# Designing a minibinder for a Ni,Fe-hydrogenase maturation factor

The target is a Ni,Fe-hydrogenase maturation factor from Thermoproteaceae.

Target sequence: MRVLVGYIGYLFKGDCAVGLRAGELLRGRGVEAVELSGDVFTMVDELMKLKPEKLILVGAAQRGRRPGAVEVYKFTPRSFGSPLEINDALRPSLEGRISLEDLLIGLSVLGRPTDEIYVVECEPPRPDPVVGLSPEGEKCAEELAKRAEELYVQA

Starting binder: GIFSIIVKGKTHSFSADTRMGRLLAEVLQFVNENVDDFSEETKYFFRKFLRFAKRQLPDDPDAQAAIDDVLALLQ

Folding the sequences together gives this model.
Amino acid sequence: MRVLVGYIGYLFKGDCAVGLRAGELLRGRGVEAVELSGDVFTMVDELMKLKPEKLILVGAAQRGRRPGAVEVYKFTPRSFGSPLEINDALRPSLEGRISLEDLLIGLSVLGRPTDEIYVVECEPPRPDPVVGLSPEGEKCAEELAKRAEELYVQA
Amino acid sequence: GIFSIIVKGKTHSFSADTRMGRLLAEVLQFVNENVDDFSEETKYFFRKFLRFAKRQLPDDPDAQAAIDDVLALLQ
């Protein structure tokens, strides 16, 4: 069974880059992990070409949780009511934002390479417009890598 | 179901039985009805969407023709 980790991060918003560090850690341990970047159409196209049977997505997501909270769940597609709603939801991705939230919207709308998609995300402790992880962000990246590796070996 | 649309006087029809097919039908209709009101950013979004959809439907020439005619409205 082909298991793939897709990691995502935004280098210029502080701890929103935790997925990039988690990806480094995972690759250092021999996990098949690829960086997802570009707009949502580009990221979904790449995933459809890679055709993983199990996909583990890793990154930061701002959801109003306590700073550094890590959540692991199976992805369930979200419904959208209209083309206007879809355009509004994905506009930040087309304007250059690189985020796990946008990718999850894209996977809901545009399609999925598999039904076996798991998300390992954290609430970025400090999403300030700086380069570099906070100490709290580093701990988050370590936990993200740990939880993603656990899912990766369960295949 | 069968989706039908008239784009600049030309009629297109194709089967919209899949999730992508039903979404495509909604997007084609929305663009055809509203393109004159779109910003350049909105046109860019729908061009990206329709090109993506075209790649997902390689074996449906009727859908691809409809996409091409609506893409022409977005130029």

All structures and binding outcomes here are computational predictions, not measurements.

## Q56R

The starting design is the first baseline, the best binder so far. Its Q56, on helix 2, only grazes target D45 and M48. Is binding lost with Q56R?

Prediction: No, it's gained. R56 forms a salt bridge with target D45 and rests against M48. Arginine probably suits this spot by combining a positive tip with a long nonpolar stem. Q56R joins the baseline.

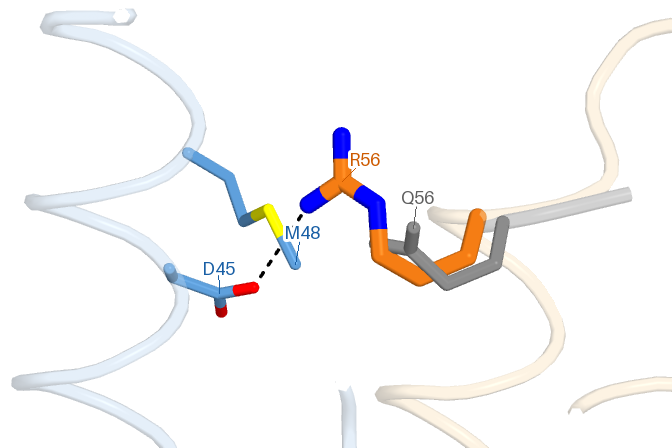
Q56R beside target D45 and M48, with the old side chain gray, the new one orange and target residues blue. Dashes in these pictures mark polar contacts in a single prediction; some don't hold up in repeat predictions, and the text doesn't count them.

## T42Q

Binder T42, on helix 2, hydrogen-bonds to target R91. Would T42Q make the binder better?

Prediction: Probably, yes. Q42 gives up that bond and only brushes target L84 and N87, so the contacts don't explain the gain. The replacement is carried forward.

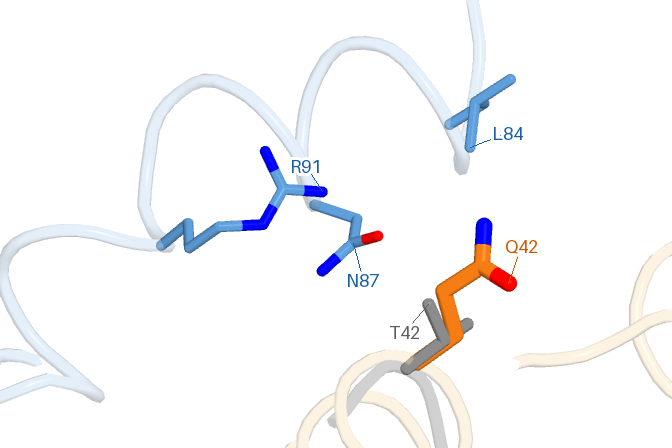
T42Q with target L84, N87 and R91.

## D37K and F49L

Binder D37, on helix 1, has no lasting target contact, while F49, on helix 2, lies against target F41 and L110. True or false: compared with the baseline, D37K with F49L changes binding very little.

Prediction: False; binding deteriorates. K37 also stays clear of the target, and L49 keeps F41 but loses L110. Leucine may be too small to span both, though the replacements aren't tested separately. Neither is kept.

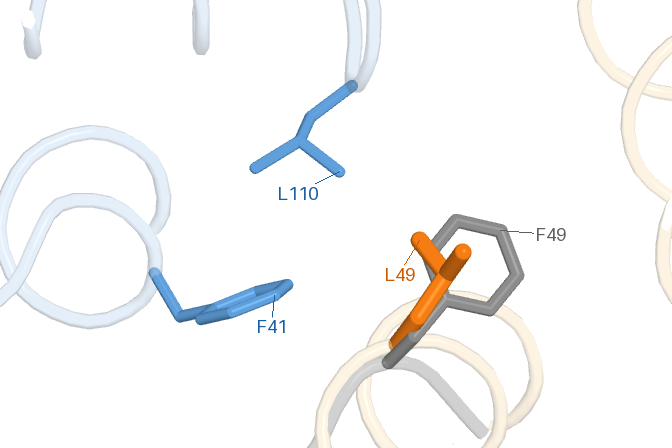
F49L with target F41 and L110.

## Q42E

Binder Q42 lightly touches target L84 and N87. Is binding lost with Q42E?

Prediction: Yes, binding declines. E42 makes the same faint contacts, which leave the drop unexplained. A charge may be harder to shield from water here than a neutral amide. Q42 stays.

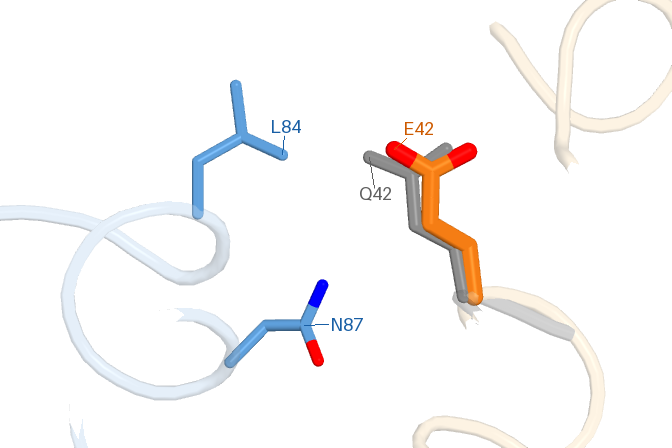
Q42E with target L84 and N87.

## M20H

Binder M20, on helix 1, rests on target L110. Would M20H make the binder better?

Prediction: Probably not; it looks unchanged. H20 leaves L110 to sit against target G111 and hydrogen-bond to its backbone. Trading a nonpolar contact for a polar one seems to come out even, and the baseline keeps M20.

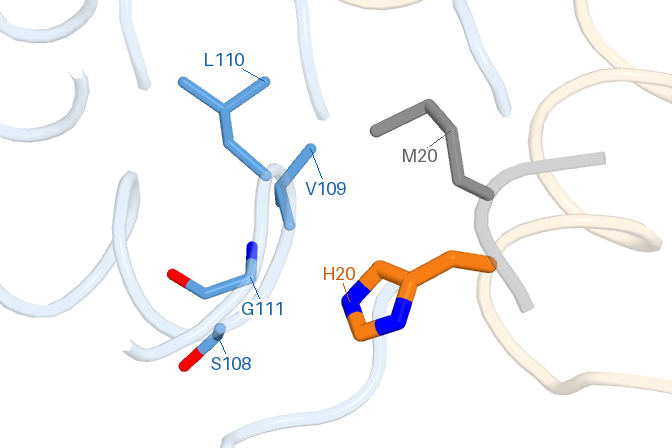
M20H with target S108, V109, L110 and G111.

## F45Y

Binder F45, on helix 2, nestles among target F41, I86, N87, L90 and L94. True or false: F45Y changes binding very little.

Prediction: False; binding deteriorates sharply. Y45 loses L90 and keeps the rest. This mostly hydrophobic patch may have little room for an added hydroxyl. The mutant is discarded.

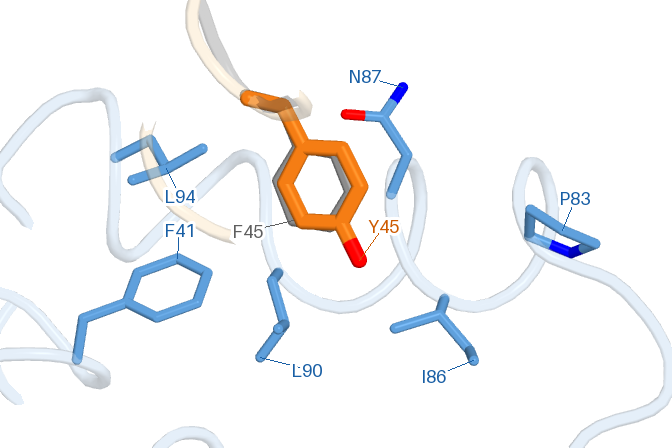
F45Y with target F41, P83, I86, N87, L90 and L94.

## F45E

Here an acid replaces the same binder ring, which contacts target F41, I86, N87, L90 and L94. Is binding lost with F45E?

Prediction: Yes, binding declines steeply. The mutant has no reliably modelled placement, so its contacts are unknown. Burying a charge among greasy side chains is probably costly. F45 remains.

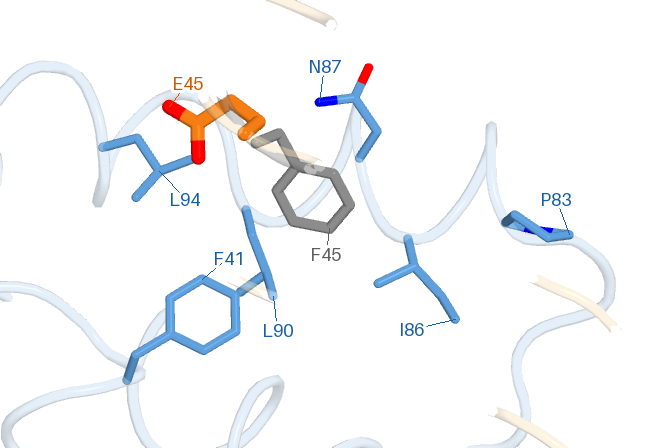
F45E laid onto the baseline's pose, with target F41, P83, I86, N87, L90 and L94.

## F45W

Tryptophan offers a larger ring system to the target patch around L90 that binder F45 occupies. Would F45W make the binder better?

Prediction: Probably not; it looks far worse. Like tyrosine, W45 loses L90 while keeping the other contacts, and binder E41 now lies near the similarly charged target E95. Extra bulk likely keeps the helix from seating well. The baseline stands.

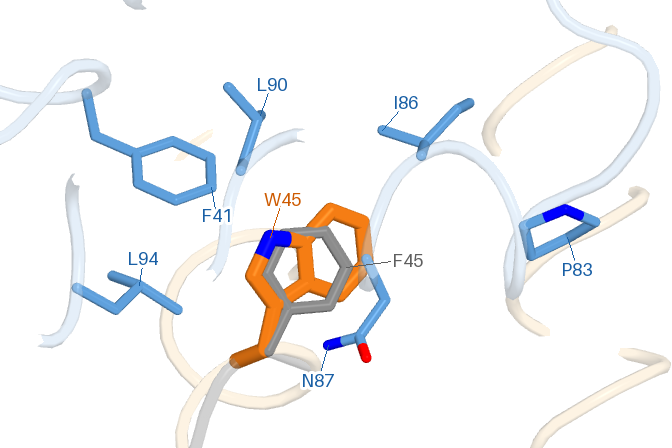
F45W with target F41, P83, I86, N87, L90 and L94.

## R55W

Binder R55, on helix 2, forms a salt bridge with target D45. True or false: R55W changes binding very little.

Prediction: False; binding deteriorates. W55 only skims D45, apparently supplying nothing to make up for the lost charge pair. R55 is retained.

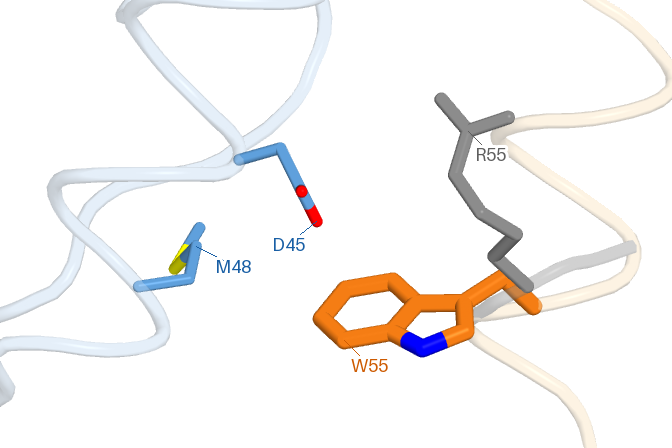
R55W with target D45 and M48.

## F46N and R55Q

On binder helix 2, F46 leans on target P83 and R55 pairs with target D45. Is binding lost with F46N and R55Q together?

Prediction: Yes, binding declines greatly. N46 leaves P83 and just reaches target N87, while Q55 makes only glancing contact with D45. Losing the ring's packing, the salt bridge or both could be responsible. Both replacements are dropped.

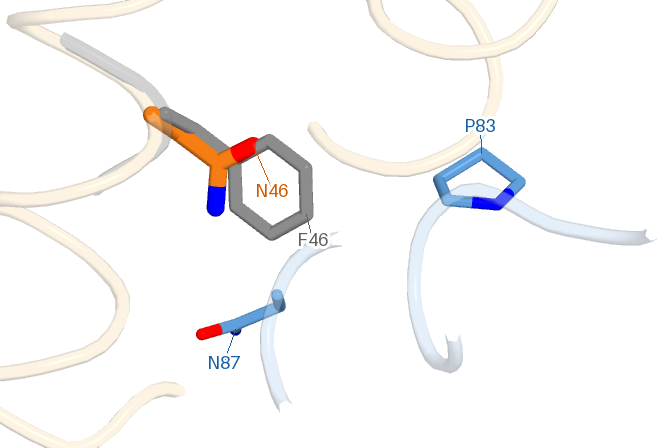
F46N with target P83 and N87.

## Q42Y

Binder Q42 has only slight contact with target L84 and N87. Would Q42Y make the binder better?

Prediction: Probably not; it looks much worse. Y42 presses more fully against both residues, so added contact doesn't guarantee a gain. The rigid ring may crowd a spot that flexible glutamine fits. Q42 stays.

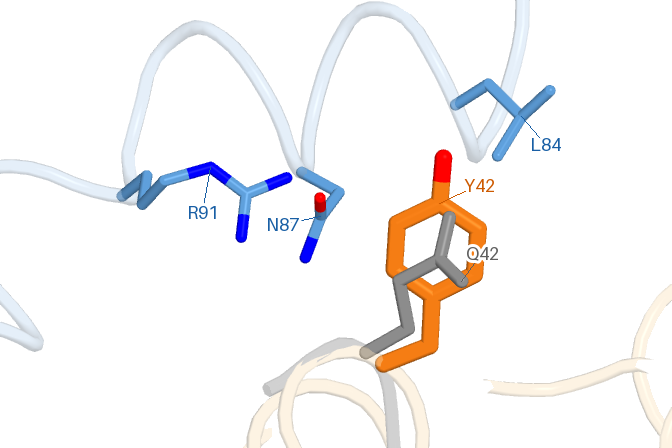
Q42Y with target L84, N87 and R91.

## E41K and Q42E

Binder E41, on helix 2, hydrogen-bonds to target N87 and lies along target R91, forming a salt bridge with it. Its neighbor Q42 grazes target L84 and N87. True or false: E41K with Q42E changes binding very little.

Prediction: False; binding deteriorates. K41 exchanges those contacts for a salt bridge with target E95, and E42 brushes target L84, N87 and R91. Q42E is already unfavorable alone, so lysine's own effect is unclear, but it doesn't rescue the mutant. Neither is kept.

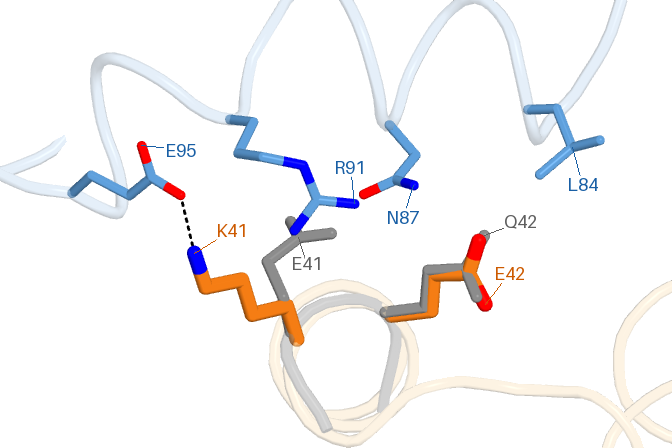
E41K and Q42E with target L84, N87, R91 and E95.

## F46L and R56D

Binder F46 sits against target P83, and R56, in the current baseline, against target M48. Is binding lost with F46L and R56D?

Prediction: Yes, binding declines sharply, and no dependable bound arrangement emerges. Leucine may cover P83 poorly, and aspartate may be repelled by target D45, but their effects can't be separated. The baseline is unchanged.

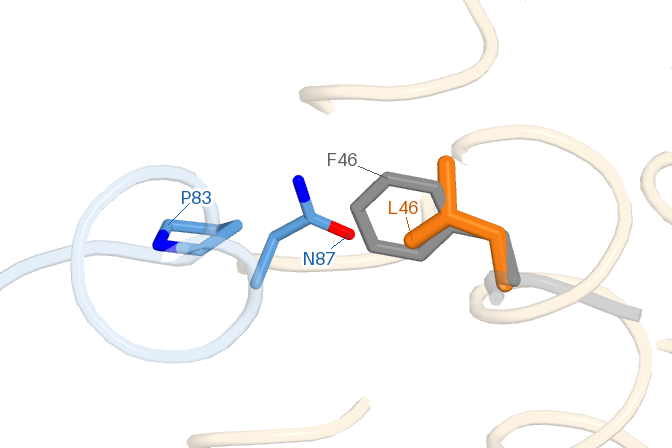
F46L with target P83 and N87.

## V27N

Binder V27, on helix 1, also contacts target P83. Would V27N make the binder better?

Prediction: Probably not; it looks worse. N27 still meets P83, but binder M20 loses target L110 and binder E41 approaches target E95. A polar amide is likely a poorer partner for the proline ring. V27 remains.

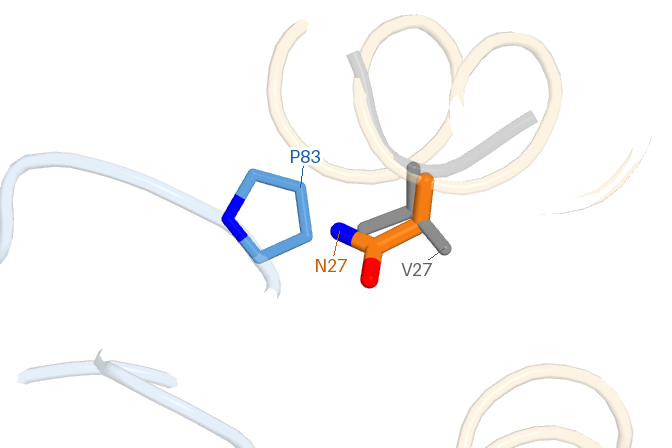
V27N with target P83.

## L23F

Binder L23, on helix 1, rests against target V109. True or false: L23F changes binding very little.

Prediction: False; binding deteriorates. F23 keeps V109 and adds target I86, so lost contacts aren't the explanation. The larger ring may fit awkwardly. L23 is retained.

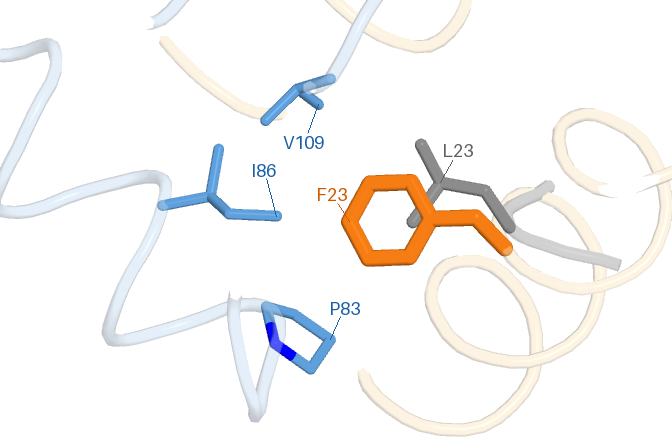
L23F with target P83, I86 and V109.

## M20H and F45V

Binder M20 touches target L110, and binder F45 touches target F41, I86, N87, L90 and L94. Is binding lost with M20H and F45V together?

Prediction: No, it's gained. H20 lies against target L110 and G111 and hydrogen-bonds to the G111 backbone. V45 gives up target F41 and I86, keeps N87, L90 and L94, and adds R91. Binder R19 gains a hydrogen bond to the backbone of target R78, and the backbone of binder Q42 gains one to target N87. Binder K48, however, loses its salt bridge with target D39.

Since M20H alone changes little, valine probably matters, by itself or in concert with histidine. A small nonpolar side chain may let the helix settle where larger or charged ones cannot. Both replacements join the baseline.

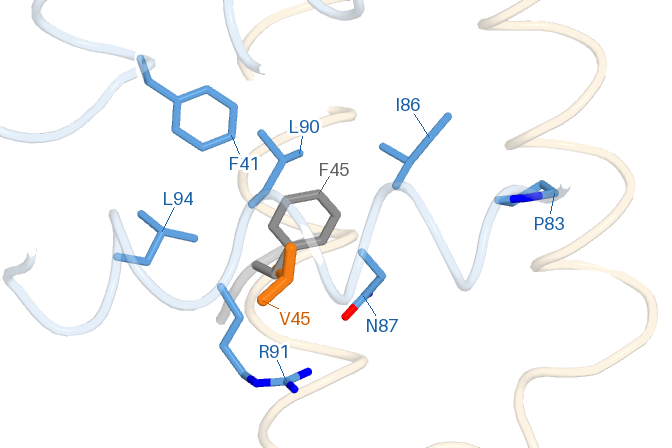
F45V with target F41, P83, I86, N87, L90, R91 and L94.

## F52W

Binder F52, on helix 2, covers target F41, V44, D45 and L110. Would F52W make the binder better?

Prediction: Probably not; it looks worse. W52 keeps F41 and L110 and hydrogen-bonds to D45, but loses V44. Binder F49 also loses target I86, and binder R19 its bond to target R78. The bigger ring may disturb the fit more than new polar contacts can repay. F52 stays.

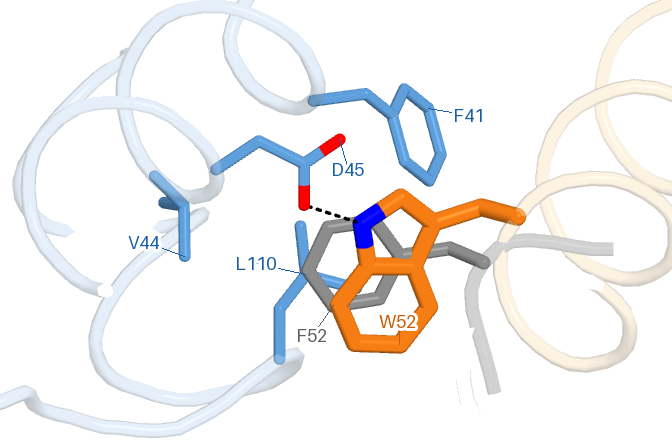
F52W with target F41, V44, D45 and L110.

## F3H

Binder F3, on the first strand, makes no persistent target contact. True or false: F3H changes binding very little.

Prediction: True. H3 likewise stays off the interface, which probably explains the tolerance. The baseline keeps F3.

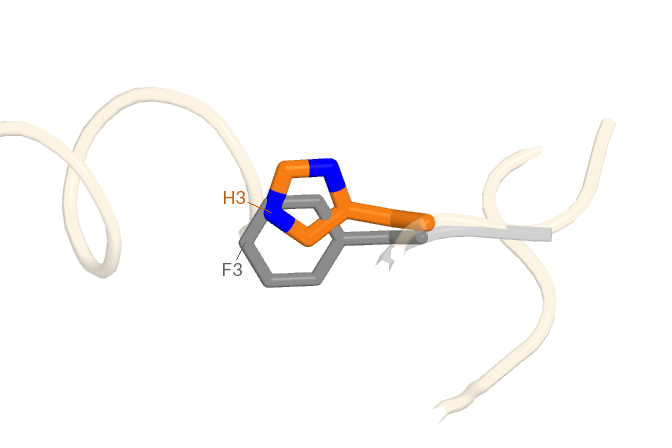
F3H, with no target residue close enough to draw.

## D17K

Binder D17 sits in a loop without stable contact with the target. Is binding lost with D17K?

Prediction: No, it's preserved. K17 finds no partner either, so the charge reversal seems to matter little. It is not carried forward.

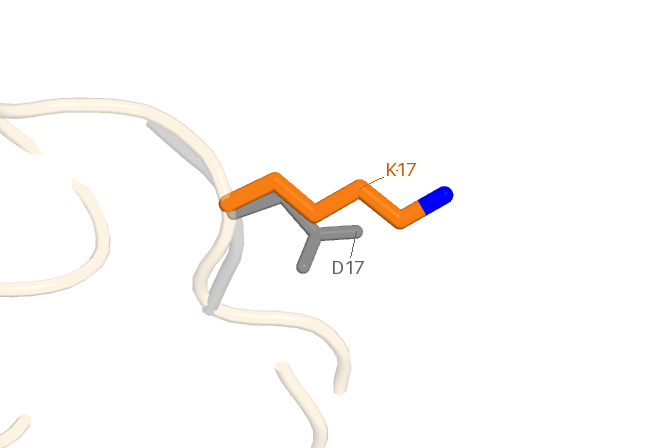
D17K, with no target residue near enough to show.

## The resulting design

The best design carries M20H, T42Q, F45V and Q56R. It is predicted to bind far better than the start, with a confidently modelled interface.

Final binder: GIFSIIVKGKTHSFSADTRHGRLLAEVLQFVNENVDDFSEEQKYVFRKFLRFAKRRLPDDPDAQAAIDDVLALLQ

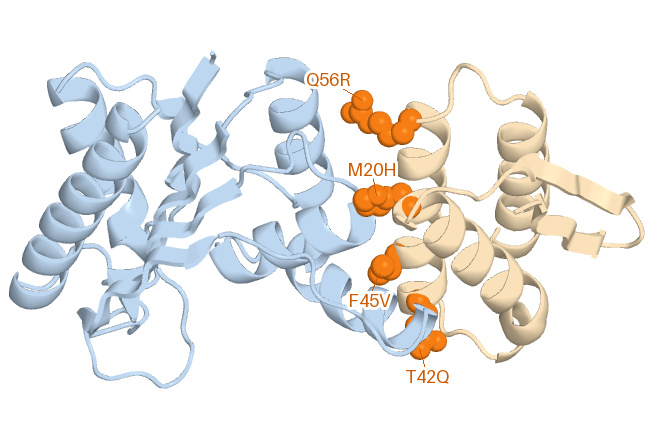
The final complex, with the target pale blue, the binder pale orange and side chains that differ from the start as orange spheres.

## What does this target want from a binder?

The predictions favor a hydrophobic face of well-fitted side chains. Binder F52 covers target F41, V44 and L110, while F49 meets target I86, V109 and L110, and L23 meets I86 and V109. Binder V27, F30 and F46 gather around target P83. Position 45, facing target L90 and L94, does best with compact, nonpolar valine, tested only alongside H20.

Around that face, the predictions favor arginine at binder position 55 to pair with target D45, arginine at 56 against target M48, and neutral, flexible glutamine at 42 beside target N87. Binder R19 and H20 add hydrogen bonds to the target's backbone.

They disfavor larger rings at binder positions 23, 42, 45 and 52, acids at 42 and 45, a polar amide at 27, and tryptophan at 55. Mutants that shrink F46 or F49 also fare worse, though each carries a second replacement. Throughout, predicted binding seems to depend more on fit than on simply adding contacts.